# Antibody Fv variants against a Sphingomonadales toxin

The target is a toxin from Sphingomonadales, or possibly one domain of it.

Target sequence: MRLELSRKAKADLDDIRDYSVQRFGEARAILYLDPIEQAFRRILQFPESGASRSDLSTELRSISVGRHRLYYRVYAERVRIVRILHHAMEIERHL

Starting Fv, numbered sequentially along each chain: VH: QVQLVQSGAEVKKPGASVKVSCKASGYLFEGKDINWMRQAPGQGLEWMGWIFPLVRLTTYADKFQGRVTFTLDTSISTAYMELSRLRSDDTAVYYCARYVKVLTNTPFDYWGQGTLVTVSS VL: DVVMTQSPLSLPVTLGQPASISCRSSQSLLLSGRFDALHWYLQKPGQSPQLLIYLVSNRASGVPDRFSGSGSGTDFTLKISRVEAEDVGVYYCMQSVSYPDTFGQGTKLEIK

Predicted starting complex, target first:
Amino acid sequence: MRLELSRKAKADLDDIRDYSVQRFGEARAILYLDPIEQAFRRILQFPESGASRSDLSTELRSISVGRHRLYYRVYAERVRIVRILHHAMEIERHL
Amino acid sequence: QVQLVQSGAEVKKPGASVKVSCKASGYLFEGKDINWMRQAPGQGLEWMGWIFPLVRLTTYADKFQGRVTFTLDTSISTAYMELSRLRSDDTAVYYCARYVKVLTNTPFDYWGQGTLVTVSS
Amino acid sequence: DVVMTQSPLSLPVTLGQPASISCRSSQSLLLSGRFDALHWYLQKPGQSPQLLIYLVSNRASGVPDRFSGSGSGTDFTLKISRVEAEDVGVYYCMQSVSYPDTFGQGTKLEIK
């Protein structure tokens, strides 16, 4: 089982990194991204552990990570991270 | 000044492995992704994948999946690309390049000098 | 994979004259409804590639203003208003809208 990022999810992650660096400095940005890295590992180990979000899109799942929510899909040999959105965002407008 | 300095040229036999290093300086190493490309003699550029140091995540182009491994040593600001089960058509110059965010900056704004890997029997 | 097609593949130009290179993609390069993720690189003889233009029309640091880029969707153009001797090399377009990132075949610019 491998993890891959959609291009949109990679852009989301870049935004989180840039925001963290701006707010807390480069050295501390690692601390704010650690929960996301841990969530990636958790999803790879337990791909179906996230809440079903079929209300939003077919076979979509999500998991909360700090102030963000990871949206992902599970395939036979991979997990694709679809989006990484802040909780304050309205998910319907960003999917 | 931002610099990416790669290890020297290598000659390998088919079936062997090669490990190319890419030492970064002039910026926070964890702050940018490192991408790997190659260029076969007389041919164009081919993207191999990236490593994102800050979350220790890698992505490989499907063509190389199962044969390529990206690693890094953050203590010396160095990224590594290892390609296994080499074939003659893996003969190419291998490049590392720094990736910057697409929406605010440039992808692959700085490149290493290239590392020629020759695979011959 | 997104296929990037350049034209011409060989471009002999008289010193001081304009040059134009076309790049066409097999699908739209519009990323997230915001930007066309199309970039241009120059590989001078014996050197590694260097970034020339990013996001269609933005010149990288240190790139002379005689270089300009334009286009949208699937059709893009790099222009050099007056070719100089230092402009010799191979020009590549690249897309970053979808993995794997892909390059055009290259356009070799020579002074004739």
């Amino acid at each position: 089982m491998r993890l891959e990022l959609s291009r949109k999810a990679k852009a989301d992650l870049d935004d989180i990194r840039d925001y963290s660096v701006q707010r807390f400095g480069e050295a501390r940005a690692i601390l704010y991204l650690d929960p996301i890295e841990q969530a990636f590992r958790r999803i790879l180990q337990f791909p179906e552990s996230g809440a079903s979000r079929s209300d939003l899109s077919t076979e979509l799942r999500s998991i909360s990570v700090g102030r963000h929510r990871l949206y992902y899909r599970v395939y036979a040999e991979r997990v694709r991270i679809v989006r990484i959105l802040h909780h304050a965002m309205e998910i319907e407008r960003h999917l | 000044q931002v610099q990416l300095v790669q290890s020297g040229a290598e000659v390998k036999k088919p079936g062997a492995s090669v490990k190319v290093s890419c030492k970064a300086s002039g910026y926070l190493f964890e702050g940018k992704d490192i991408n790997w490309m190659r260029q076969a003699p007389g041919q164009g550029l081919e993207w191999m994948g990236w490593i994102f140091p800050l979350v220790r995540l890698t992505t490989y182009a499907d063509k190389f999946q199962g044969r390529v491994t990206f690693t890094l040593d953050t203590s010396i600001s160095t990224a590594y690309m290892e390609l296994s089960r080499l074939r003659s058509d893996d003969t190419a110059v291998y490049y590392c390049a720094r990736y910057v965010k697409v929406l605010t900056n440039t992808p692959f704004d700085y490149w290493g000098q290239g590392t020629l890997v020759t695979v011959s029997s | 994979d997104v296929v990037m097609t350049q034209s011409p593949l060989s471009l002999p130009v008289t010193l001081g004259q304009p040059a134009s290179i076309s790049c066409r993609s097999s699908q739209s390069l519009l990323l997230s409804g915001r930007f066309d993720a199309l970039h241009w690189y120059l590989q001078k003889p014996g050197q590694s590639p260097q970034l020339l233009i990013y996001l269609v029309s933005n010149r990288a640091s240190g790139v002379p203003d005689r270089f300009s880029g334009s286009g949208s969707g699937t059709d893009f153009t790099l222009k050099i208003s007056r070719v100089e001797a230092e402009d010799v090399g191979v020009y590549y377009c690249m897309q970053s809208v979808s993995y794997p990132d892909t390059f055009g075949q290259g356009t070799k610019l020579e002074i004739k």

All structures and binding effects here are computed, and only experiments could confirm them.

## Heavy-chain D33S and V55I

Heavy-chain Asp33, in CDR-H1, forms salt bridges with target Lys10 and Arg17 while lying near the like charge of target Asp14. Heavy-chain Val55, in CDR-H2, rests against target Leu33 and Glu37. Swapping them to serine and isoleucine, respectively, is predicted to weaken binding greatly, and the starting design remains the running best. The model cannot place this variant reliably. Loss of the salt bridges is a plausible cause, but this design alone cannot separate the swaps.

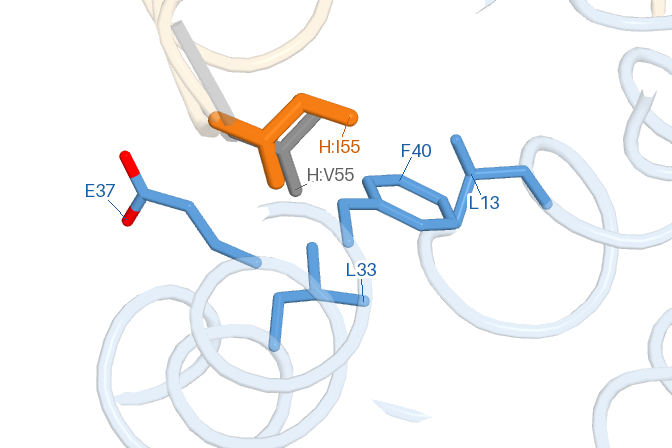
Heavy-chain V55I overlaid on the earlier pose, with the old side chain in gray, the new one in orange, and target Leu13, Leu33, Glu37 and Phe40 in blue. These views use one predicted model apiece and draw its polar contacts as dashes; the discussion ignores those that don't recur across predictions.

## Heavy-chain W50E

W50E puts glutamate in place of a CDR-H2 tryptophan that lies against target Leu5 and Lys10. The design ranks worse than the running best. Its binding geometry is uncertain, but the result suggests that a negative charge, even near a lysine, does not make up for lost nonpolar surface here.

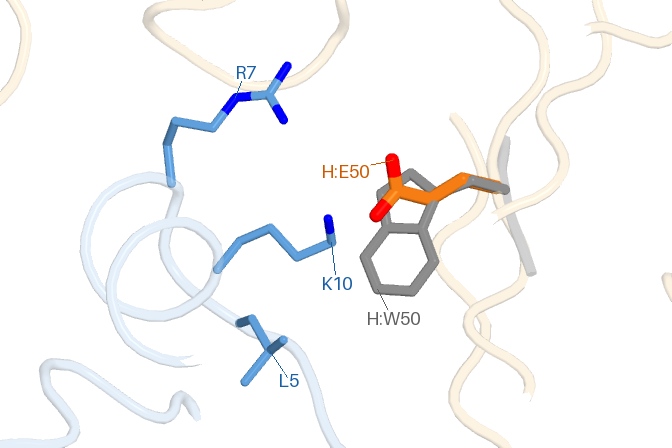
Heavy-chain W50E with target Leu5, Arg7 and Lys10.

## Light-chain Y99P

Light-chain Tyr99, in CDR-L3, touches target Arg7. With proline in its place, predicted affinity is lower. No dependable pose emerges, though proline removes the aromatic ring and restricts the backbone, either of which could disturb the loop's fit.

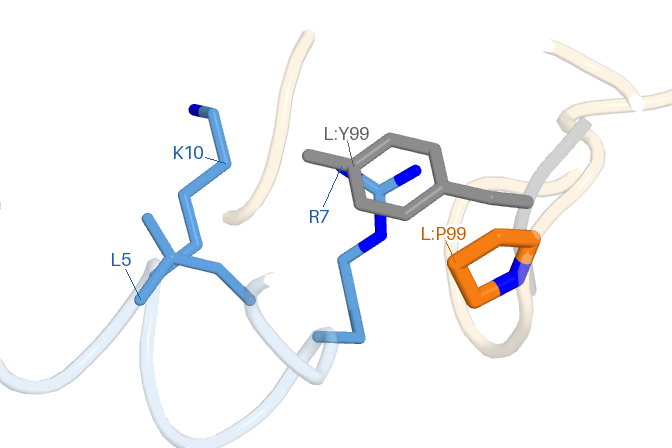
Light-chain Y99P with target Leu5, Arg7 and Lys10.

## Heavy-chain V55I

Made alone, V55I adds one carbon to the heavy-chain side chain that meets target Leu33 and Glu37. The swap is predicted to strengthen binding greatly, and this design becomes the running best. Isoleucine touches the same residues and may fill the space against their helix more snugly. Elsewhere, heavy-chain Lys101 loses its salt bridge to target Asp18, so the contacts do not explain the size of the gain. The result points to D33S as the damaging swap in the earlier pair.

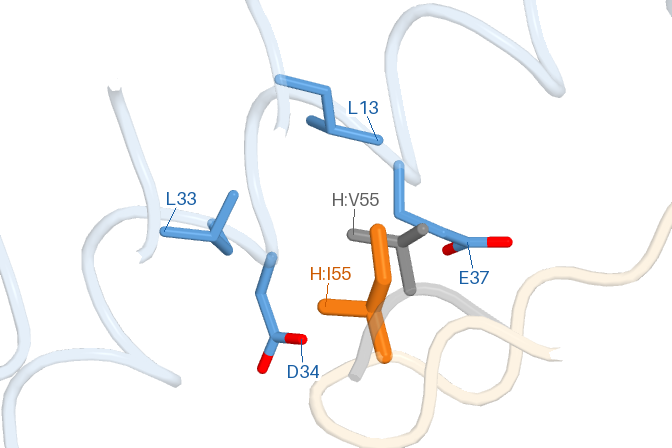
Heavy-chain V55I with target Leu13, Leu33, Asp34 and Glu37.

## Heavy-chain L57V

Heavy-chain Leu57, in CDR-H2, reaches target Leu5 and Phe40. The design with valine here is far inferior by the score. Valine keeps the contact with Phe40 but loses Leu5, and the return of the salt bridge between heavy-chain Lys101 and target Asp18 does not compensate. Leucine's extra length is probably needed to span this hydrophobic patch.

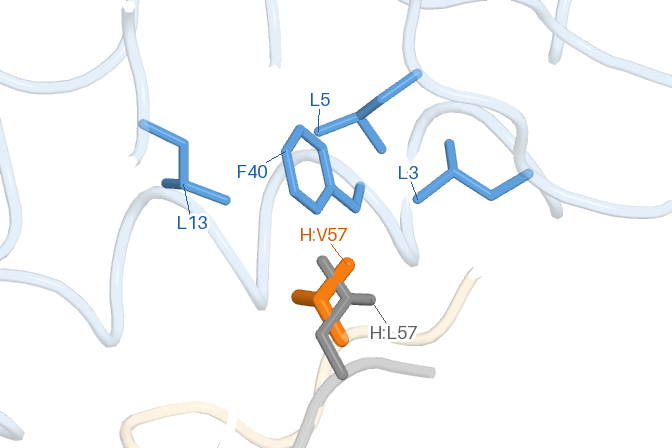
Heavy-chain L57V with target Leu3, Leu5, Leu13 and Phe40.

## Light-chain L31F and Y99F

In the running best, light-chain Leu31 in CDR-L1 makes no consistent target contact, while light-chain Tyr99 leans on target Arg7. Swapping both to phenylalanine gives higher predicted affinity, and both swaps are carried forward. Light-chain Phe31 lies against target Arg7 and Lys8, and light-chain Phe99 meets target Ser6, Arg7 and Lys10. Aromatic rings can cover the long stems of basic residues and interact with their charges, which may explain the gain. This design does not show which swap matters more.

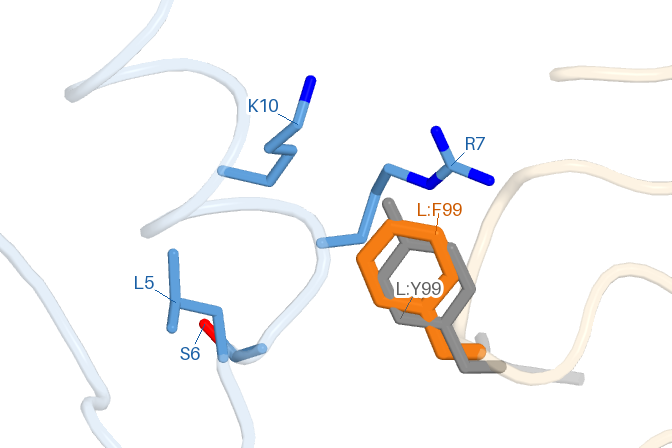
Light-chain Y99F with target Leu5, Ser6, Arg7 and Lys10.

## Heavy-chain Y99E

Heavy-chain Tyr99, in CDR-H3, touches target Asp14 and forms a hydrogen bond with it. With glutamate here, the design ranks better and becomes the running best. The new carboxylate forms a salt bridge with target Lys10. That attraction apparently outweighs both the lost hydrogen bond and the nearby negative charge of Asp14.

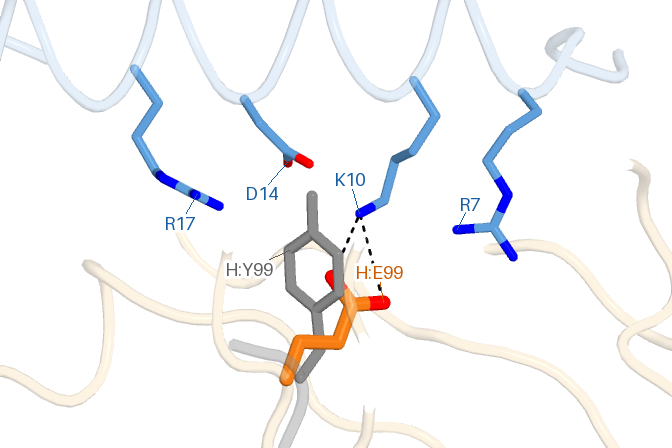
Heavy-chain Y99E with target Arg7, Lys10, Asp14 and Arg17.

## Heavy-chain E30W

Heavy-chain Glu30, in CDR-H1, sits against the similarly charged target Glu26. Swapping it to tryptophan leaves predicted affinity about the same, and the swap is not kept. The indole removes the charge conflict and contacts target Val21, Glu26 and Ala29. These contacts do not explain the absence of a gain.

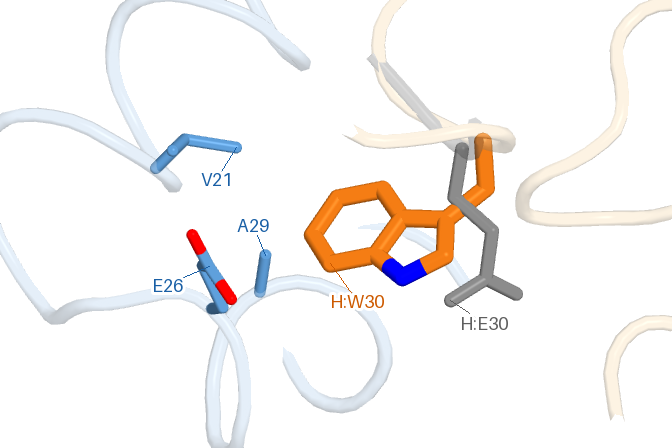
Heavy-chain E30W with target Val21, Glu26 and Ala29.

## Heavy-chain L54K

Heavy-chain Leu54, in CDR-H2, nestles among target Arg17, Ala29, Ile30 and Leu33. Lysine at this position is predicted to weaken binding sharply. It gains a salt bridge to target Asp34 but keeps only Ile30 of the former neighbors. Heavy-chain Asp62 also loses a salt bridge to target Arg2, and heavy-chain Thr106 loses a hydrogen bond to target Arg7. The new ion pair seems a poor exchange for leucine's fit in a largely nonpolar site.

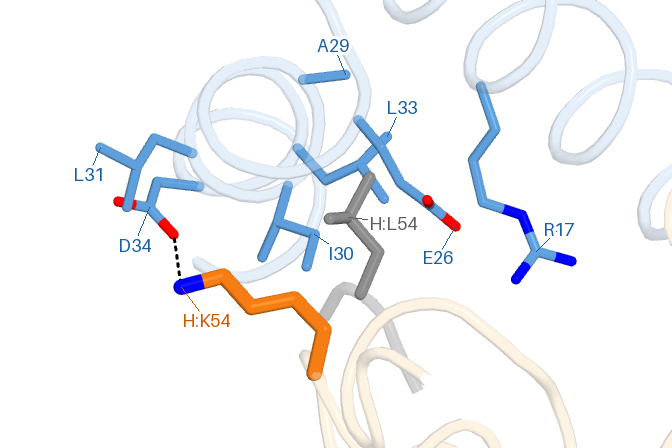
Heavy-chain L54K with target Arg17, Ala29, Ile30, Leu33 and Asp34.

## Heavy-chain E99F and light-chain F31L

Heavy-chain Glu99, paired with target Lys10, becomes phenylalanine, while light-chain Phe31, which covers target Arg7 and Lys8, returns to leucine. The design ranks far worse than the running best. Heavy-chain Phe99 only grazes target Arg7, Lys10 and Asp14, and light-chain Leu31 reaches Arg7 but not Lys8. Heavy-chain Phe52 also loses target Leu33, and heavy-chain Thr106 loses its hydrogen bond to Arg7. Both swaps may contribute, in unknown shares.

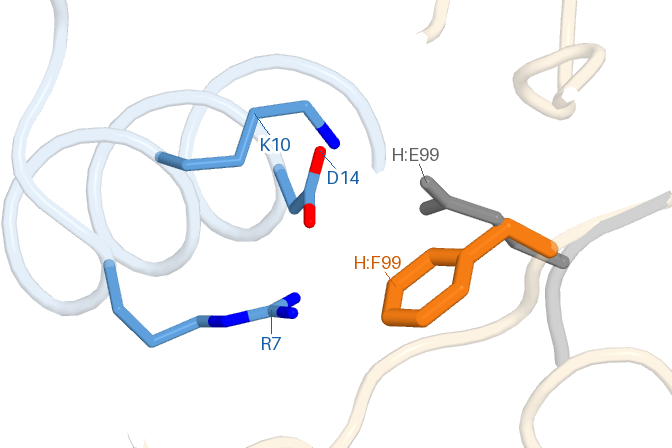
Heavy-chain E99F with target Arg7, Lys10 and Asp14.

## Heavy-chain F52I

Heavy-chain Phe52, in CDR-H2, contacts target Leu13, Arg17 and Leu33. The isoleucine design is inferior by the score. The smaller side chain touches only target Lys10, although heavy-chain Trp50 and Leu57 pick up target Leu5 and Leu3, respectively. The phenyl ring probably bridges helical surfaces that isoleucine cannot reach.

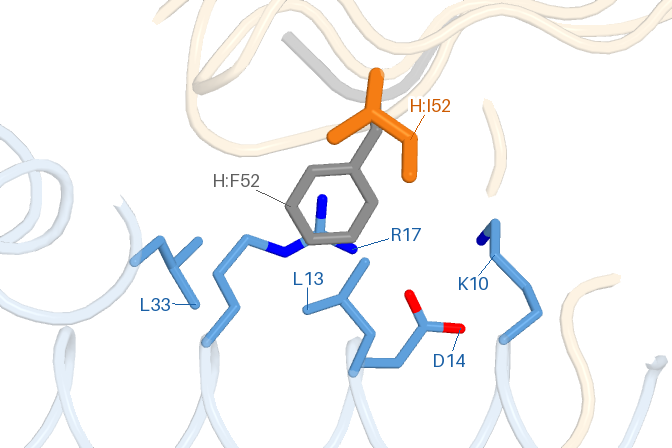
Heavy-chain F52I with target Lys10, Leu13, Asp14, Arg17 and Leu33.

## Heavy-chain T104E and light-chain F99Y

Heavy-chain Thr104, in CDR-H3, just brushes target Ala11 and becomes glutamate. Light-chain Phe99, beside target Ser6, Arg7 and Lys10, returns to tyrosine. The design ranks about level with the running best, and neither swap is kept. The glutamate makes fuller contact with Ala11, while the tyrosine retains Arg7 and Lys10 but not Ser6. The effects may each be small, or they may cancel.

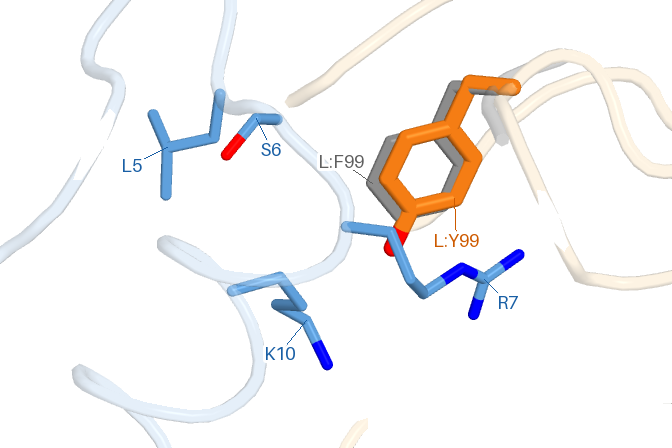
Light-chain F99Y with target Leu5, Ser6, Arg7 and Lys10.

## Heavy-chain D33R

D33R reverses the charge of the heavy-chain aspartate that pairs with target Lys10 and Arg17 near target Asp14. Predicted affinity is far lower. The model settles on no reliable arrangement, but a long, positive side chain would probably crowd and repel those basic residues.

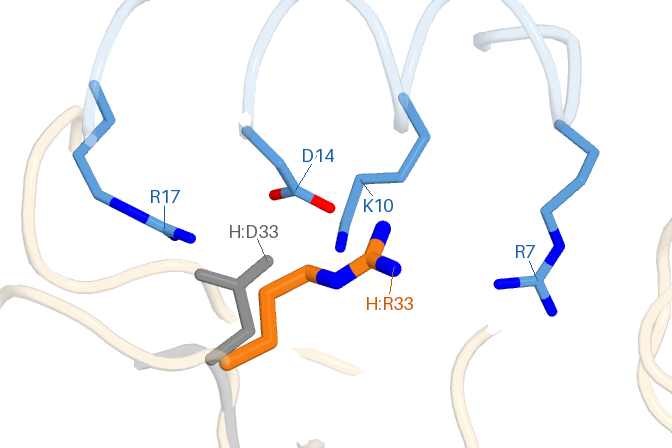
Heavy-chain D33R overlaid on the earlier pose, with target Arg7, Lys10, Asp14 and Arg17.

## Heavy-chain D33N

D33N replaces the same aspartate, the partner of target Lys10 and Arg17, with a neutral amide of similar shape. Predicted binding is essentially unchanged, and aspartate stays. Asparagine forms hydrogen bonds with target Asp14 and Arg17, while heavy-chain Thr106 shifts its hydrogen bond from target Arg7 to Lys10. These bonds, with relief of the repulsion from Asp14, may offset the lost salt bridges.

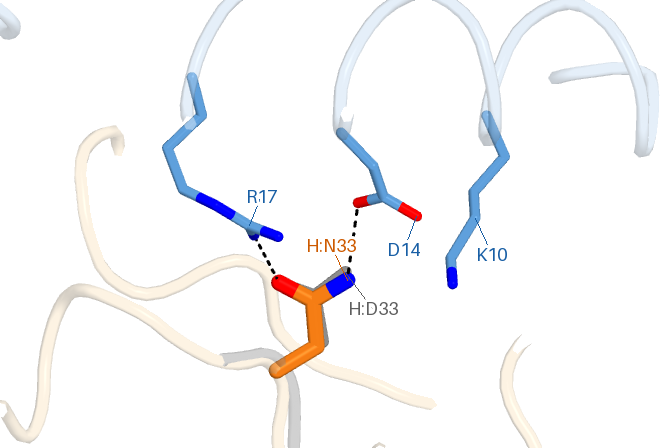
Heavy-chain D33N with target Lys10, Asp14 and Arg17.

## Light-chain F99Y

Made alone, F99Y restores a hydroxyl to the light-chain ring that meets target Ser6, Arg7 and Lys10. The design is comparable by the score, so phenylalanine stays. Tyrosine keeps these contacts and adds a hydrogen bond to Arg7, with no evident benefit. Since either ring serves, light-chain L31F probably supplies most of the gain from the earlier double swap.

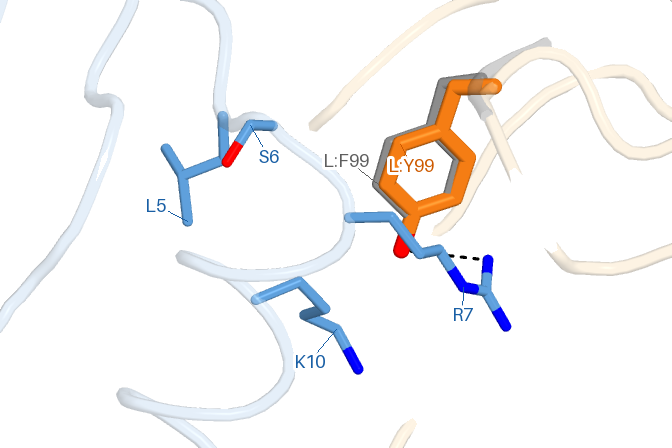
Light-chain F99Y as a single swap, with target Leu5, Ser6, Arg7 and Lys10.

## Heavy-chain W50L

In the running best, heavy-chain Trp50 rests against target Lys10. With leucine here, the design is about as likely to bind, by the model, and tryptophan is retained. Leucine preserves the Lys10 contact. Together with W50E, this suggests that nonpolar character matters more here than a large ring.

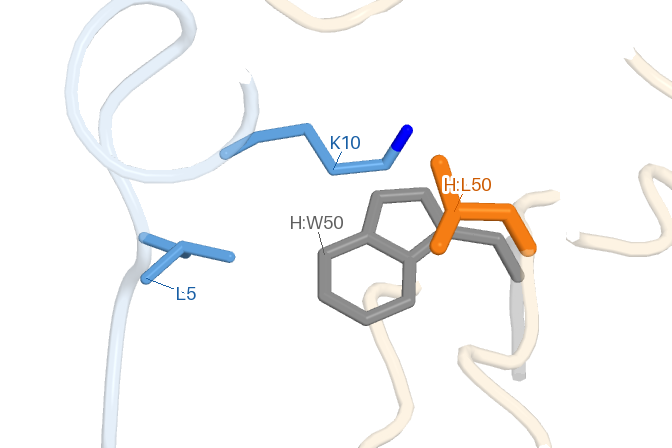
Heavy-chain W50L with target Leu5 and Lys10.

## Heavy-chain V55I and Y99E with light-chain L31F and Y99F

The best design overall carries these four swaps. It ranks far better than the starting design, and its interface is predicted with confidence.

Final sequence: VH: QVQLVQSGAEVKKPGASVKVSCKASGYLFEGKDINWMRQAPGQGLEWMGWIFPLIRLTTYADKFQGRVTFTLDTSISTAYMELSRLRSDDTAVYYCAREVKVLTNTPFDYWGQGTLVTVSS VL: DVVMTQSPLSLPVTLGQPASISCRSSQSLLFSGRFDALHWYLQKPGQSPQLLIYLVSNRASGVPDRFSGSGSGTDFTLKISRVEAEDVGVYYCMQSVSFPDTFGQGTKLEIK

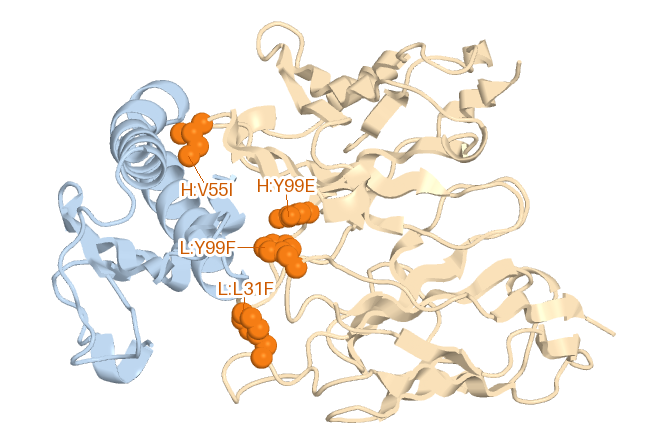
The whole final complex, with the target in pale blue, the binder in pale orange, and side chains that differ from the start as orange spheres.

## What the predictions favor against this target

The predictions favor a hydrophobic CDR-H2 with enough reach to cover target Leu5, Leu13, Ile30, Leu33 and Phe40. On the heavy chain, that means phenylalanine at 52, leucine at 54 and 57, isoleucine at 55, and tryptophan or leucine at 50.

Around target Lys10, Asp14 and Arg17, they favor polar partners: glutamate at heavy-chain 99 and aspartate or asparagine at heavy-chain 33. Around target Arg7 and Lys8, they favor aromatic rings, probably phenylalanine at light-chain 31 and either phenylalanine or tyrosine at light-chain 99. The modelled interface also includes salt bridges from light-chain Asp101 to target Arg7 and from heavy-chain Lys101 to target Asp15 and Asp18, though no swap tests them.

The predictions disfavor glutamate at heavy-chain 50, lysine at 54, shorter side chains at 52 or 57, and arginine or probably serine at 33, as well as proline at light-chain 99. Added contact at heavy-chain 30 or 104 brings no clear predicted gain, so the priority is close nonpolar packing in CDR-H2 and suitable partners for the target's basic residues.